The target here is the large ribosomal subunit protein uL24 from Katanobacteria, a protein that forms part of the ribosome's large subunit; the sequence may be just one domain of it. The binder is an antibody Fv, one heavy-chain and one light-chain variable domain. Everything below, structures and binding outcomes alike, is computed from models of the complex, and nothing has been measured. Residue numbers simply run sequentially along each chain.

Target sequence: MKIKTNDTVEVITGKDKGTRGSVEKVFPVEKRIVIGGVNIVKRHQKATSNRAGGIIEKPAPINVSNAMLVCPHCDLKTKVGHGDKDGKSVRMCKKCGKEIT

Starting binder: VH: QVQLVQSGGGVVQPRRSLRLSCAASGFTFSSFFMHWVRQAPGKGLEWVAVIRFDGDEQYYADSVKGRFTVSRDNSKNTLYLQMNSLRAEDTSVYYCARLTSYKPPPGAEDENGSTWGQGTLVTVSS VL: QPVLTQPPSASGSPGQRVTISCSGSSSNIGDHYVNWYQQLPGTAPKLLIYSDDDRASGVPDRFSGSKSGTSASLAISGLQSEDEAVYYCAAKDSINVHEWVFGGGTKLTVL

This is the structural model for those sequences.
């Protein structure tokens, strides 16, 4: 999975198209991500003996194919390439060629 | 309200220096790349420089590279352009700008992704 | 020379529809979103359209943007006298990845 937690991404399809946000969580097996401020849904949280119930808003997962990484060096949404640094695979911006850490 | 307020222009002789300032308000300044764009009298817009959101990287148009320095002070929400070795062809209105082609999430601190300062005239004449 | 090509002028009568073209290449318009800016005389540019076809906040729906391939278009319907301005298209560039490129501007006259 090329997208990591804390990456900035831009949504490229759907009602949130063109919106940028931070990746809060990654689900690698499902190929889904949670982006702050994107795909906001309302959840009814049931009361328990220790906690009052209510309605909360939280971002729901979206398919990773619906977002692109935003390079922190050139501020462009980009496909992610791979490079080698000291024997480890690193992510590379295909637009500017710099490592994305 | 998102706002960029500029200062520091004027009339200056060739080979002299001038520093432009751009004070930001109404948005999280430290989250955005910031740009300088200039416009010669009666001409179109020309991109000049960009600085990364944290100030760690700066990039310049070939026409100003080596003479101009863009900087920022995120604690003061202020963008700067130091212009050295000024030439007559640098005569322009200089705009600071937040240039983006994306939108922030709903309910974010601003509704638009692009905002321009009011412009500052720099005239370089002997 | 501007990287993006626009006609230098356009005109129309009140109530009519006018379109302004913007021609680029695969490295700019073909690969990146297009913004449109309106510059009224003596003022800074103001965002009209971002992300090819989305109107900025407060922009009337008679302004619309579109893109096909390496060309973009701004359409203004129901033309009004206050629409008299210079209009610029703009995009990022994949060759010079840090800069924005602009069209030469189109001076719109309302007859």
């Amino acid at each position: 999975m090329k997208i990591k937690t804390n990456d900035t991404v831009e949504v490229i399809t759907g009602k949130d198209k063109g919106t940028r946000g931070s990746v809060e969580k990654v689900f690698p097996v499902e190929k889904r991500i949670v982006i702050g401020g994107v795909n906001i849904v309302k959840r009814h949280q049931k009361a328990t003996s220790n906690r009052a119930g209510g309605i909360i808003e939280k971002p729901a997962p979206i398919n990773v194919s619906n977002a692109m990484l935003v390079c922190p060096h050139c501020d462009l949404k980009t496909k992610v390439g791979h490079g080698d640094k000291d024997g480890k695979s690193v992510r590379m911006c295909k637009k500017c060629g710099k490592e994305i850490t | 309200q998102v706002q960029l307020v500029q200062s520091g222009g004027g009339v200056v002789q060739p080979r002299r220096s001038l520093r432009l300032s751009c004070a930001a308000s109404g948005f999280t300044f430290s989250s955005f790349f910031m740009h300088w764009v200039r416009q010669a009298p009666g001409k179109g817009l020309e991109w000049v420089a960009v600085i990364r959101f944290d100030g760690d990287e700066q990039y310049y148009a070939d026409s100003v590279k080596g003479r101009f320095t863009v900087s920022r002070d995120n604690s003061k929400n202020t963008l700067y352009l130091q212009m050295n070795s000024l030439r007559a062809e640098d005569t322009s209105v200089y705009y600071c700008a937040r240039l983006t082609s994306y939108k922030p999430p709903p309910g974010a601190e601003d509704e638009n992704g692009s905002t321009w300062g009011q412009g500052t005239l720099v005239t370089v004449s002997s | 020379q501007p990287v993006l090509t626009q006609p230098p002028s356009a005109s129309g009568s009140p109530g009519q529809r006018v379109t302004i073209s913007c021609s680029g290449s695969s490295s700019n318009i073909g690969d990146h979103y297009v913004n449109w800016y309106q510059q009224l005389p003596g003022t800074a540019p103001k965002l009209l359209i971002y992300s090819d076809d989305d109107r900025a906040s407060g922009v009337p729906d008679r302004f619309s943007g579109s893109k096909s391939g390496t060309s973009a278009s701004l359409a203004i319907s129901g033309l009004q006298s206050e629409d008299e301005a210079v209009y610029y298209c703009a995009a990022k560039d994949s060759i010079n990845v840090h800069e924005w490129v602009f069209g030469g501007g189109t001076k719109l006259t309302v007859l």

The site on the target is mostly loops plus a bit of strand. One part runs through E10 and K15 to R20, with G36 and G37 nearby. The other is the P72 to K77 loop together with K95, C96 and K98. It's rich in positive charge, with a few acids (E10, D16, D75) and some greasier spots (P72, C74, L76). In the starting model, heavy-chain F33, R52, F53, E57 and Y59 cover P72, H73, D75 and K98. Heavy-chain Y102, K103 and P105 cover G18 to R20 and G37, while the light-chain sits over C74, L76, K77, K95 and C96.

First swap: heavy-chain K103→P, in CDR-H3. Variant K103→P is annotated as strongly affinity-lowering, as a prediction. In the parent, K103 pairs backbone to backbone with the target's G18 and R20. The proline model isn't reliable enough to read new contacts from. My inference is that proline, whose backbone has less hydrogen-bonding capacity, can't keep that pairing. The parent stays the starting design.

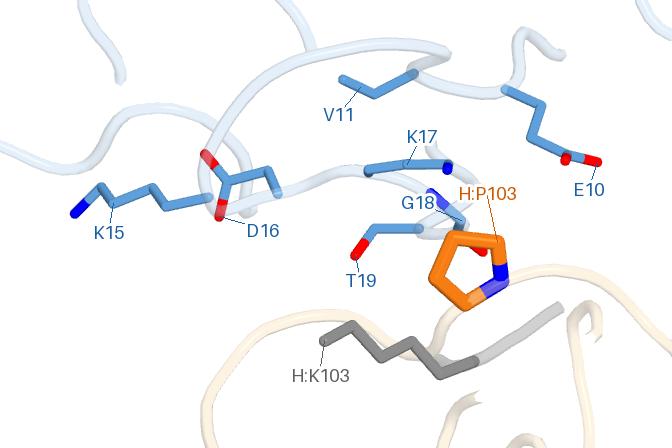
Close-up of heavy-chain K103→P laid onto the earlier pose, with the old side chain gray, the new one orange and target residues including G18 and T19 blue. The close-ups each come from a single predicted structure, whose polar contacts are dashed; a bond that most other predictions lack is treated as absent in the text.

Next, one residue earlier in CDR-H3. Heavy-chain Y102→E on the binder: predicted binding is up vs. the parent. Y102 rests against the target's R20. E102 keeps that contact and adds a salt bridge to R20, though it also sits near E10, a like charge. Light-chain K92 gains an H-bond to the backbone of D75 as well. The opposite charge facing R20 probably helps. This variant becomes the parent.

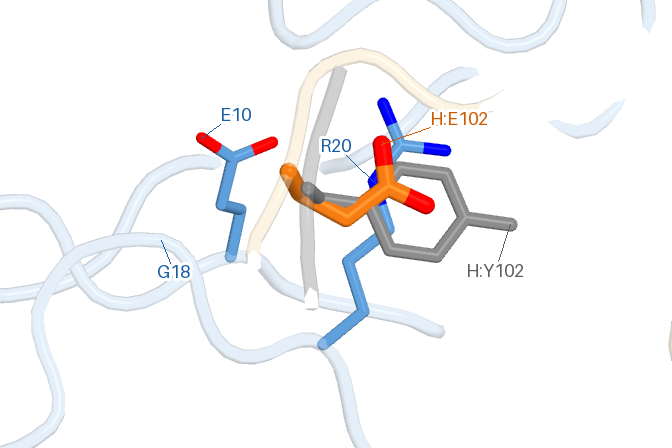
Close-up of heavy-chain Y102→E with target residues E10, G18 and R20.

Over to CDR-L3 and light-chain K92→R. Once the K92→R variant is considered, binding to the target is expected to increase relative to the parent. K92 lies against the target's L76 and H-bonds to the backbone of D75. R92 keeps both and adds the backbone of C74. Arginine has more hydrogen-bonding groups than lysine at the same charge, which likely explains the gain. R92 is carried forward.

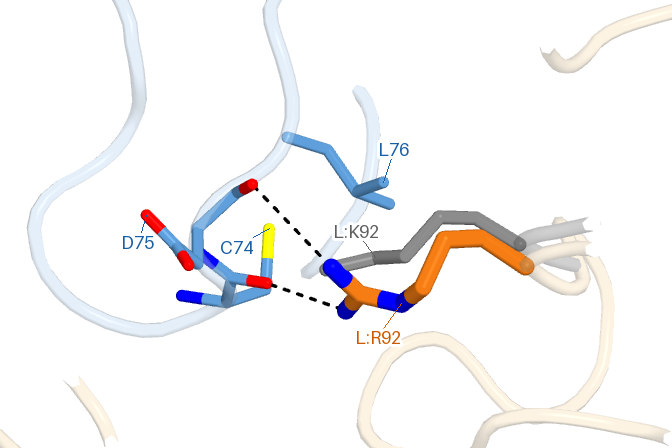
Close-up of light-chain K92→R with target residues C74, D75 and L76.

Back to the heavy-chain, in CDR-H2. Here's the takeaway for R52→Q: predicted binding deteriorates badly. R52 H-bonds to the target's H73 in the parent; Q52 H-bonds to the backbone of P72 instead, and heavy-chain F33 picks up C74. The contact count alone doesn't explain so large a drop. Losing a long, charged side chain is a plausible cause, but that's inference. The parent is unchanged.

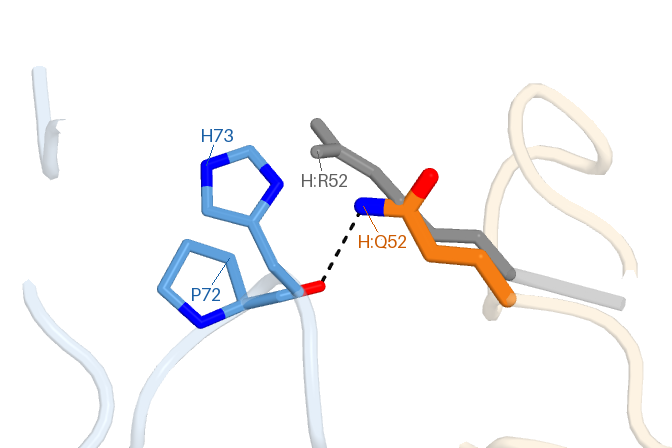
Close-up of heavy-chain R52→Q with target residues P72 and H73.

Now a pair: heavy-chain Y59→I in CDR-H2 and P106→L in CDR-H3. The thing to know about Y59→I with P106→L is that it is predicted to weaken the interaction with the target severely. Y59 H-bonds to the target's K98, and I59 makes no lasting contact. P106 only grazes T19 and G37, whereas L106 forms a backbone-backbone H-bond with G37, and K103 now leans on T19. Isoleucine has no polar group to replace tyrosine's, which may be the problem, but the pair doesn't separate the two effects. The parent holds.

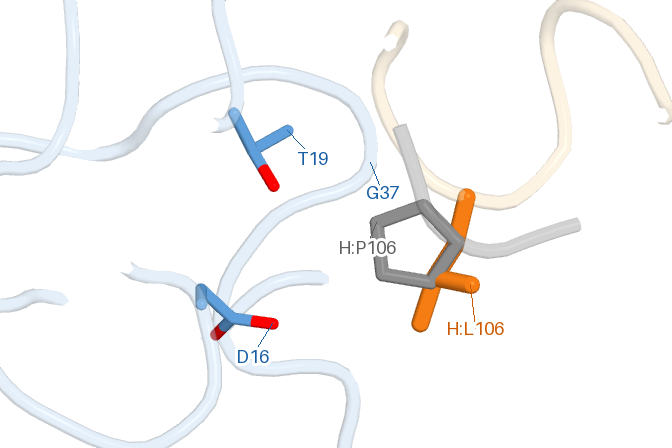
Close-up of heavy-chain P106→L with target residues D16, T19 and G37.

Another pair: heavy-chain E102→Y, which restores the original tyrosine, plus light-chain H32→R in CDR-L1. Variant E102→Y/H32→R is annotated as strongly affinity-lowering by the prediction. The parent's E102 contacts R20 and salt-bridges to it, and H32 sits against L76. The new model is too uncertain to give contacts for either residue. An extra positive charge near the target's K77 and K95 could hurt, though blame can't be assigned from this pair. E102 and H32 stay in the parent.

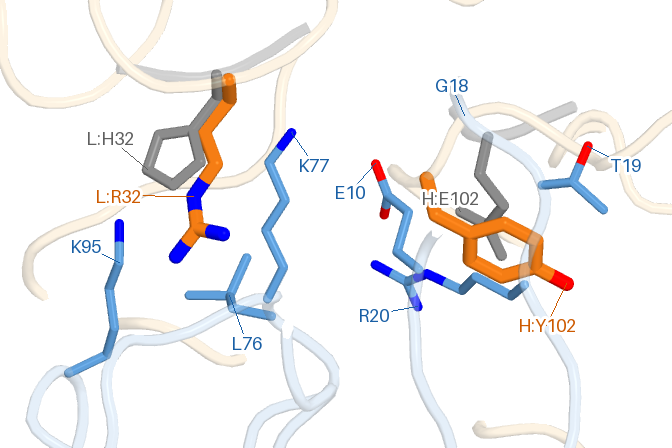
Close-up of heavy-chain E102→Y and light-chain H32→R laid onto the earlier pose, with target residues including R20, L76 and K95.

Next, heavy-chain E57→V in CDR-H2 with P104→S in CDR-H3. E57→V/P104→S on the binder: predicted binding is far down vs. the parent. E57 does a lot: it contacts and H-bonds the target's H73 and salt-bridges to K98. P104 merely brushes T19. The variant's placement is unreliable, so neither new contact can be trusted. Valine can't form a salt bridge, so E57 is the likelier culprit, without proof. The parent remains as is.

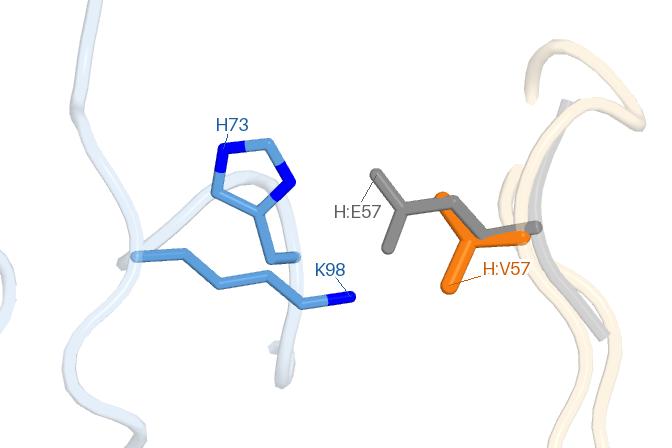
Close-up of heavy-chain E57→V laid onto the earlier pose, with target residues H73 and K98.

Heavy-chain E102→Y comes round again, this time with light-chain Y33→D in CDR-L1. Once the E102→Y/Y33→D variant is considered, binding is expected to increase relative to the parent. Y102 still touches the target's R20 but gives up the salt bridge. Y33 H-bonds to E10 and K77; D33 swaps that for a salt bridge to K77, with E10 uncomfortably close. Light-chain V97 also loses L76. The new charge pairing with K77 may pay for the losses, but the swaps aren't separated. Both go into the new parent.

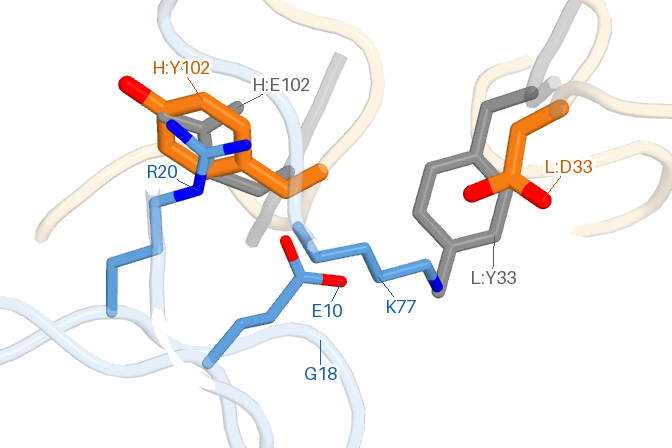
Close-up of heavy-chain E102→Y and light-chain Y33→D with target residues E10, G18, R20 and K77.

Then heavy-chain F53→R in CDR-H2, paired with light-chain H32→Q. Here's the takeaway for F53→R/H32→Q: predicted binding deteriorates. F53 covers the target's P72; R53 drops that for a salt bridge to D75, but lands near R20, a like charge. Q32 has only a light touch on L76 and K95, which H32 contacts properly. V97 regains L76, and K103 loses G18. Losing an aromatic surface over P72 may outweigh the new salt bridge. Neither swap is kept.

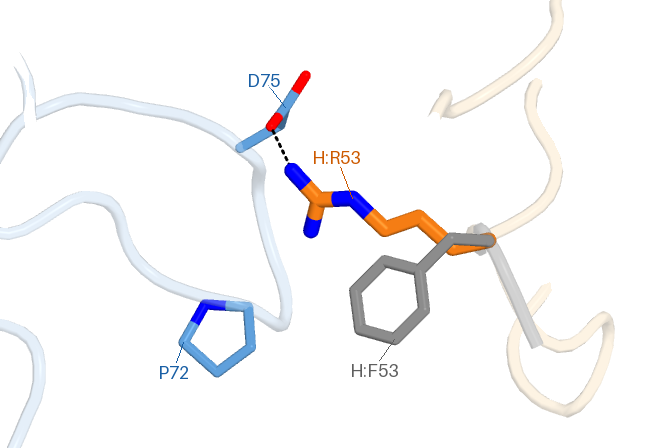
Close-up of heavy-chain F53→R with target residues P72 and D75.

A single swap in CDR-H1: heavy-chain F33→I. The thing to know about F33→I is that it is predicted to weaken the interaction with the target drastically. F33 contacts H73 and D75; I33 keeps only D75. R52 compensates by contacting H73 and H-bonding to its backbone, and V97 reaches L76. But F53 loses P72 and E57 loses its packing against H73. The smaller, non-aromatic side chain probably fills this spot poorly. F33 stays.

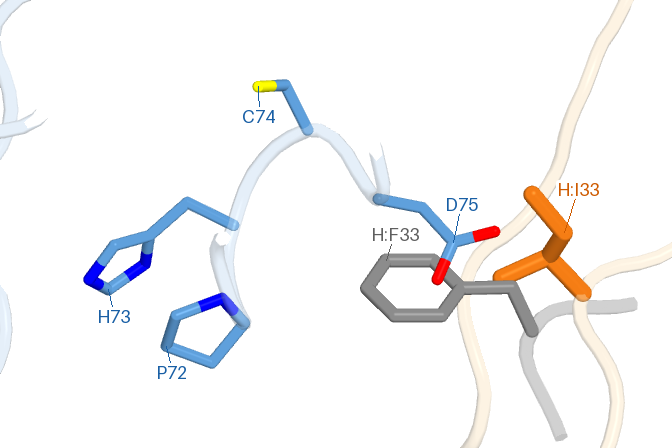
Close-up of heavy-chain F33→I with target residues P72, H73, C74 and D75.

Light-chain H32→Q returns, now with heavy-chain S101→T in CDR-H3. Variant S101→T/H32→Q is annotated as roughly affinity-preserving, again as a prediction. Residue 101 has no lasting target contact either way. Q32 again touches L76 and K95 more weakly than H32, while V97 gains L76, which may offset it. This hints that F53→R did the damage in the earlier pair. The parent doesn't change.

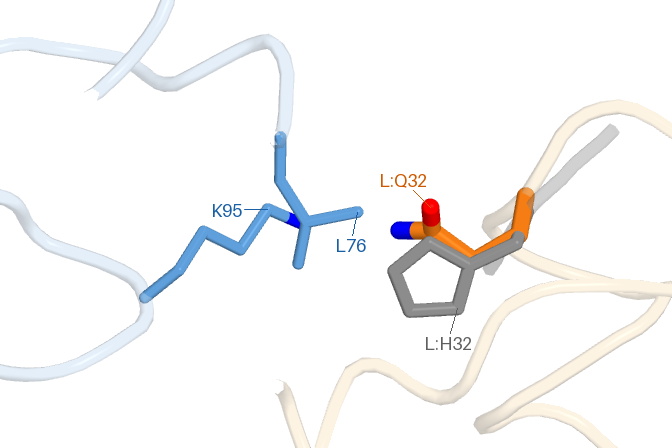
Close-up of light-chain H32→Q with target residues L76 and K95.

Heavy-chain F33→V and light-chain R92→T go in together. F33→V/R92→T on the binder: predicted binding is far down vs. the parent. The parent has F33 against H73 and D75, and R92 against L76 with an H-bond to the backbone of C74. The variant's pose is too shaky to read. Both replacements are smaller, and threonine also loses the charge, so either could contribute. The parent keeps F33 and R92.

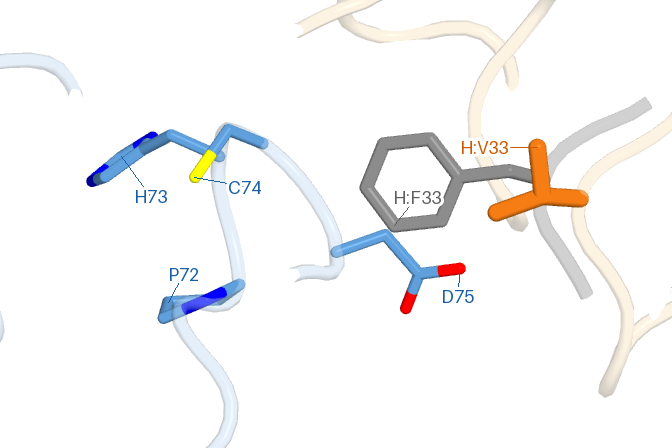
Close-up of heavy-chain F33→V with target residues P72, H73, C74 and D75.

Two CDR-L1 swaps follow, light-chain D31→Q and D33→Y. Once the D31→Q/D33→Y variant is considered, binding is expected to decrease sharply relative to the parent. D31 sits at the edge of contact with the target's K95, and D33 salt-bridges to K77. The variant gives no dependable placement. Removing two negative charges beside lysines is a reasonable explanation, though not an isolated one. Both aspartates stay.

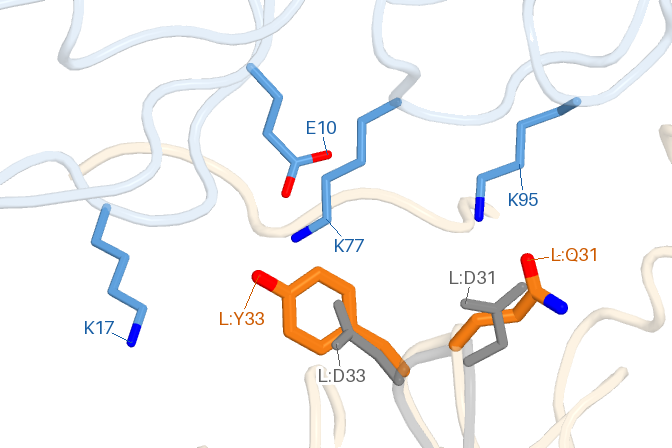
Close-up of light-chain D31→Q and D33→Y laid onto the earlier pose, with target residues E10, K17, K77 and K95.

D33→Y shows up again, alongside heavy-chain R52→T. Here's the takeaway for R52→T/D33→Y: predicted binding deteriorates badly. R52 H-bonds to the backbone of P72; T52 just skims P72 and H73. Y33 loses the K77 salt bridge and has only faint contact with E10, G18 and K77. K103 gains T19, R92 gains the backbone of D75 and V97 gains L76, yet none of it rescues the prediction. Loss of charge at both positions fits, but their shares are unknown. The parent stands.

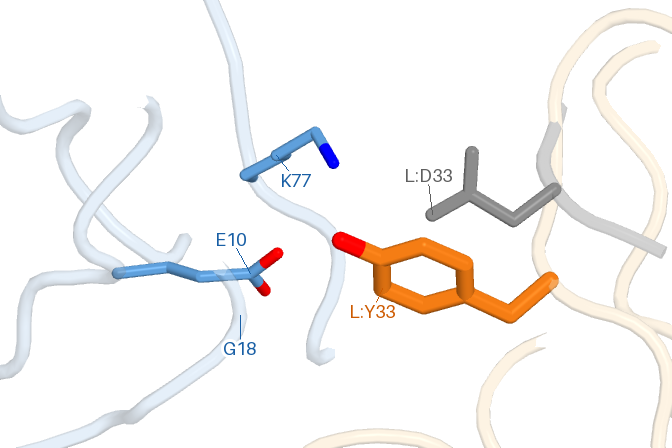
Close-up of light-chain D33→Y with target residues E10, G18 and K77.

Now heavy-chain P104→L in CDR-H3 with light-chain S94→D in CDR-L3. The thing to know about P104→L/S94→D is that it is predicted to strengthen the interaction with the target. S94 grazes K95, and D94 turns that into a salt bridge. L104 makes slight contact with T19 and R20, where P104 has nothing stable. R52 gains H73, and K103 gains T19 plus a backbone pairing with R20. The new opposite-charge pair is the clearest candidate reason, but the swaps come together. Both enter the parent.

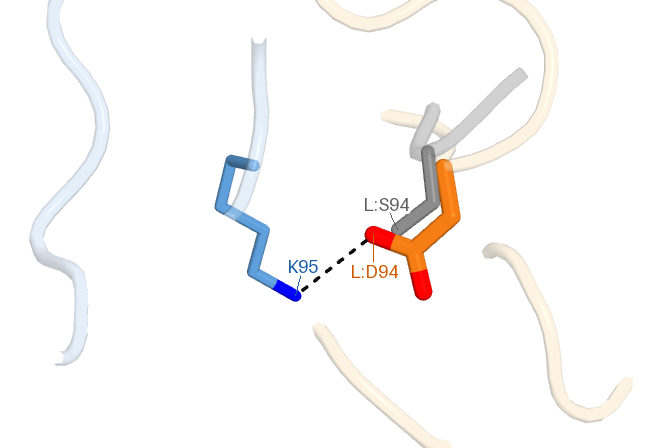
Close-up of light-chain S94→D with target residue K95.

One more pair: heavy-chain Y59→W and light-chain R92→L. Variant Y59→W/R92→L is annotated as strongly affinity-lowering, per the prediction. Y59 H-bonds to K98, while R92 contacts L76 and H-bonds to the backbone of C74. Neither replacement has a trustworthy pose. Leucine can't supply arginine's charge or polar bonding, which may matter, but W59 is an equally open suspect. The parent stays put.

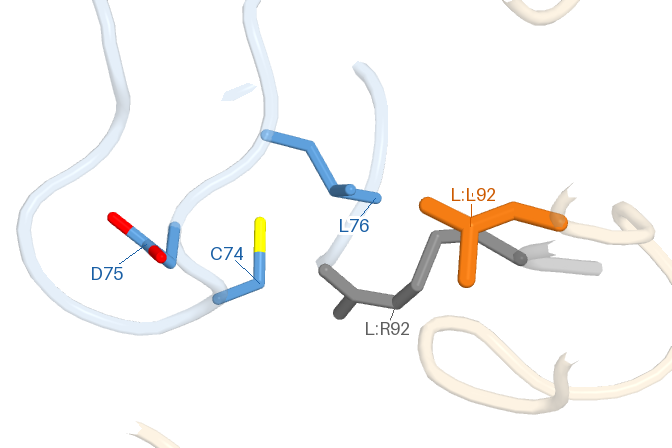
Close-up of light-chain R92→L with target residues C74, D75 and L76.

So the overall best is the parent carrying heavy-chain P104→L and light-chain Y33→D, K92→R and S94→D, with heavy-chain Y102 back to its original identity. It's predicted to bind far better than the start.

Final binder: VH: QVQLVQSGGGVVQPRRSLRLSCAASGFTFSSFFMHWVRQAPGKGLEWVAVIRFDGDEQYYADSVKGRFTVSRDNSKNTLYLQMNSLRAEDTSVYYCARLTSYKLPPGAEDENGSTWGQGTLVTVSS VL: QPVLTQPPSASGSPGQRVTISCSGSSSNIGDHDVNWYQQLPGTAPKLLIYSDDDRASGVPDRFSGSKSGTSASLAISGLQSEDEAVYYCAARDDINVHEWVFGGGTKLTVL

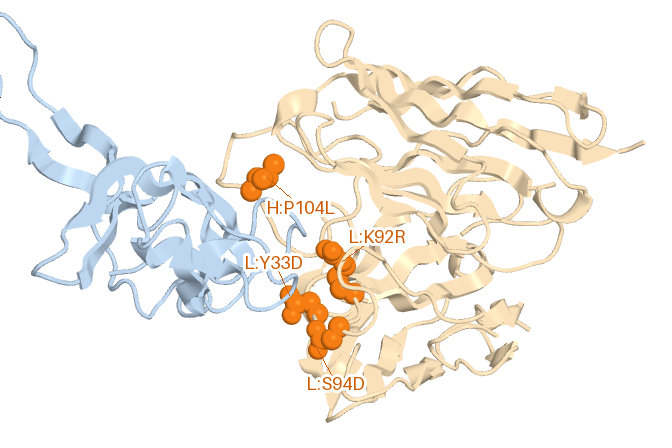
The whole final complex, target pale blue and binder pale orange, with side chains that differ from the start as orange spheres.

What does this target want from a binder? The predictions favor a heavy-chain aromatic at F33 over H73 and D75: isoleucine alone fails there, and valine fails in a pair. They also favor keeping R52, since glutamine alone is costly and threonine does no better in company. K103 needs its backbone pairing with G18 and R20, so avoid proline. At 102, tyrosine and glutamate both appear in improved designs, so contact with R20 seems to matter more than one exact residue.

On the light-chain, arginine at 92 is the best supported choice, reaching L76 and the C74 backbone. Acids at 33 and 94 suit K77 and K95, though both arrived with partners. H32 tolerates glutamine in one near-neutral pair; arginine there is suspect.

Keep E57 and Y59 for H73 and K98, and F53 for P72, with the caveat that their losses were only tested in pairs. Broadly, the predictions favor aromatics over the P72 to D75 stretch and acids facing the lysines. They advise against shrinking the central side chains, or assuming that a new contact makes up for a lost one.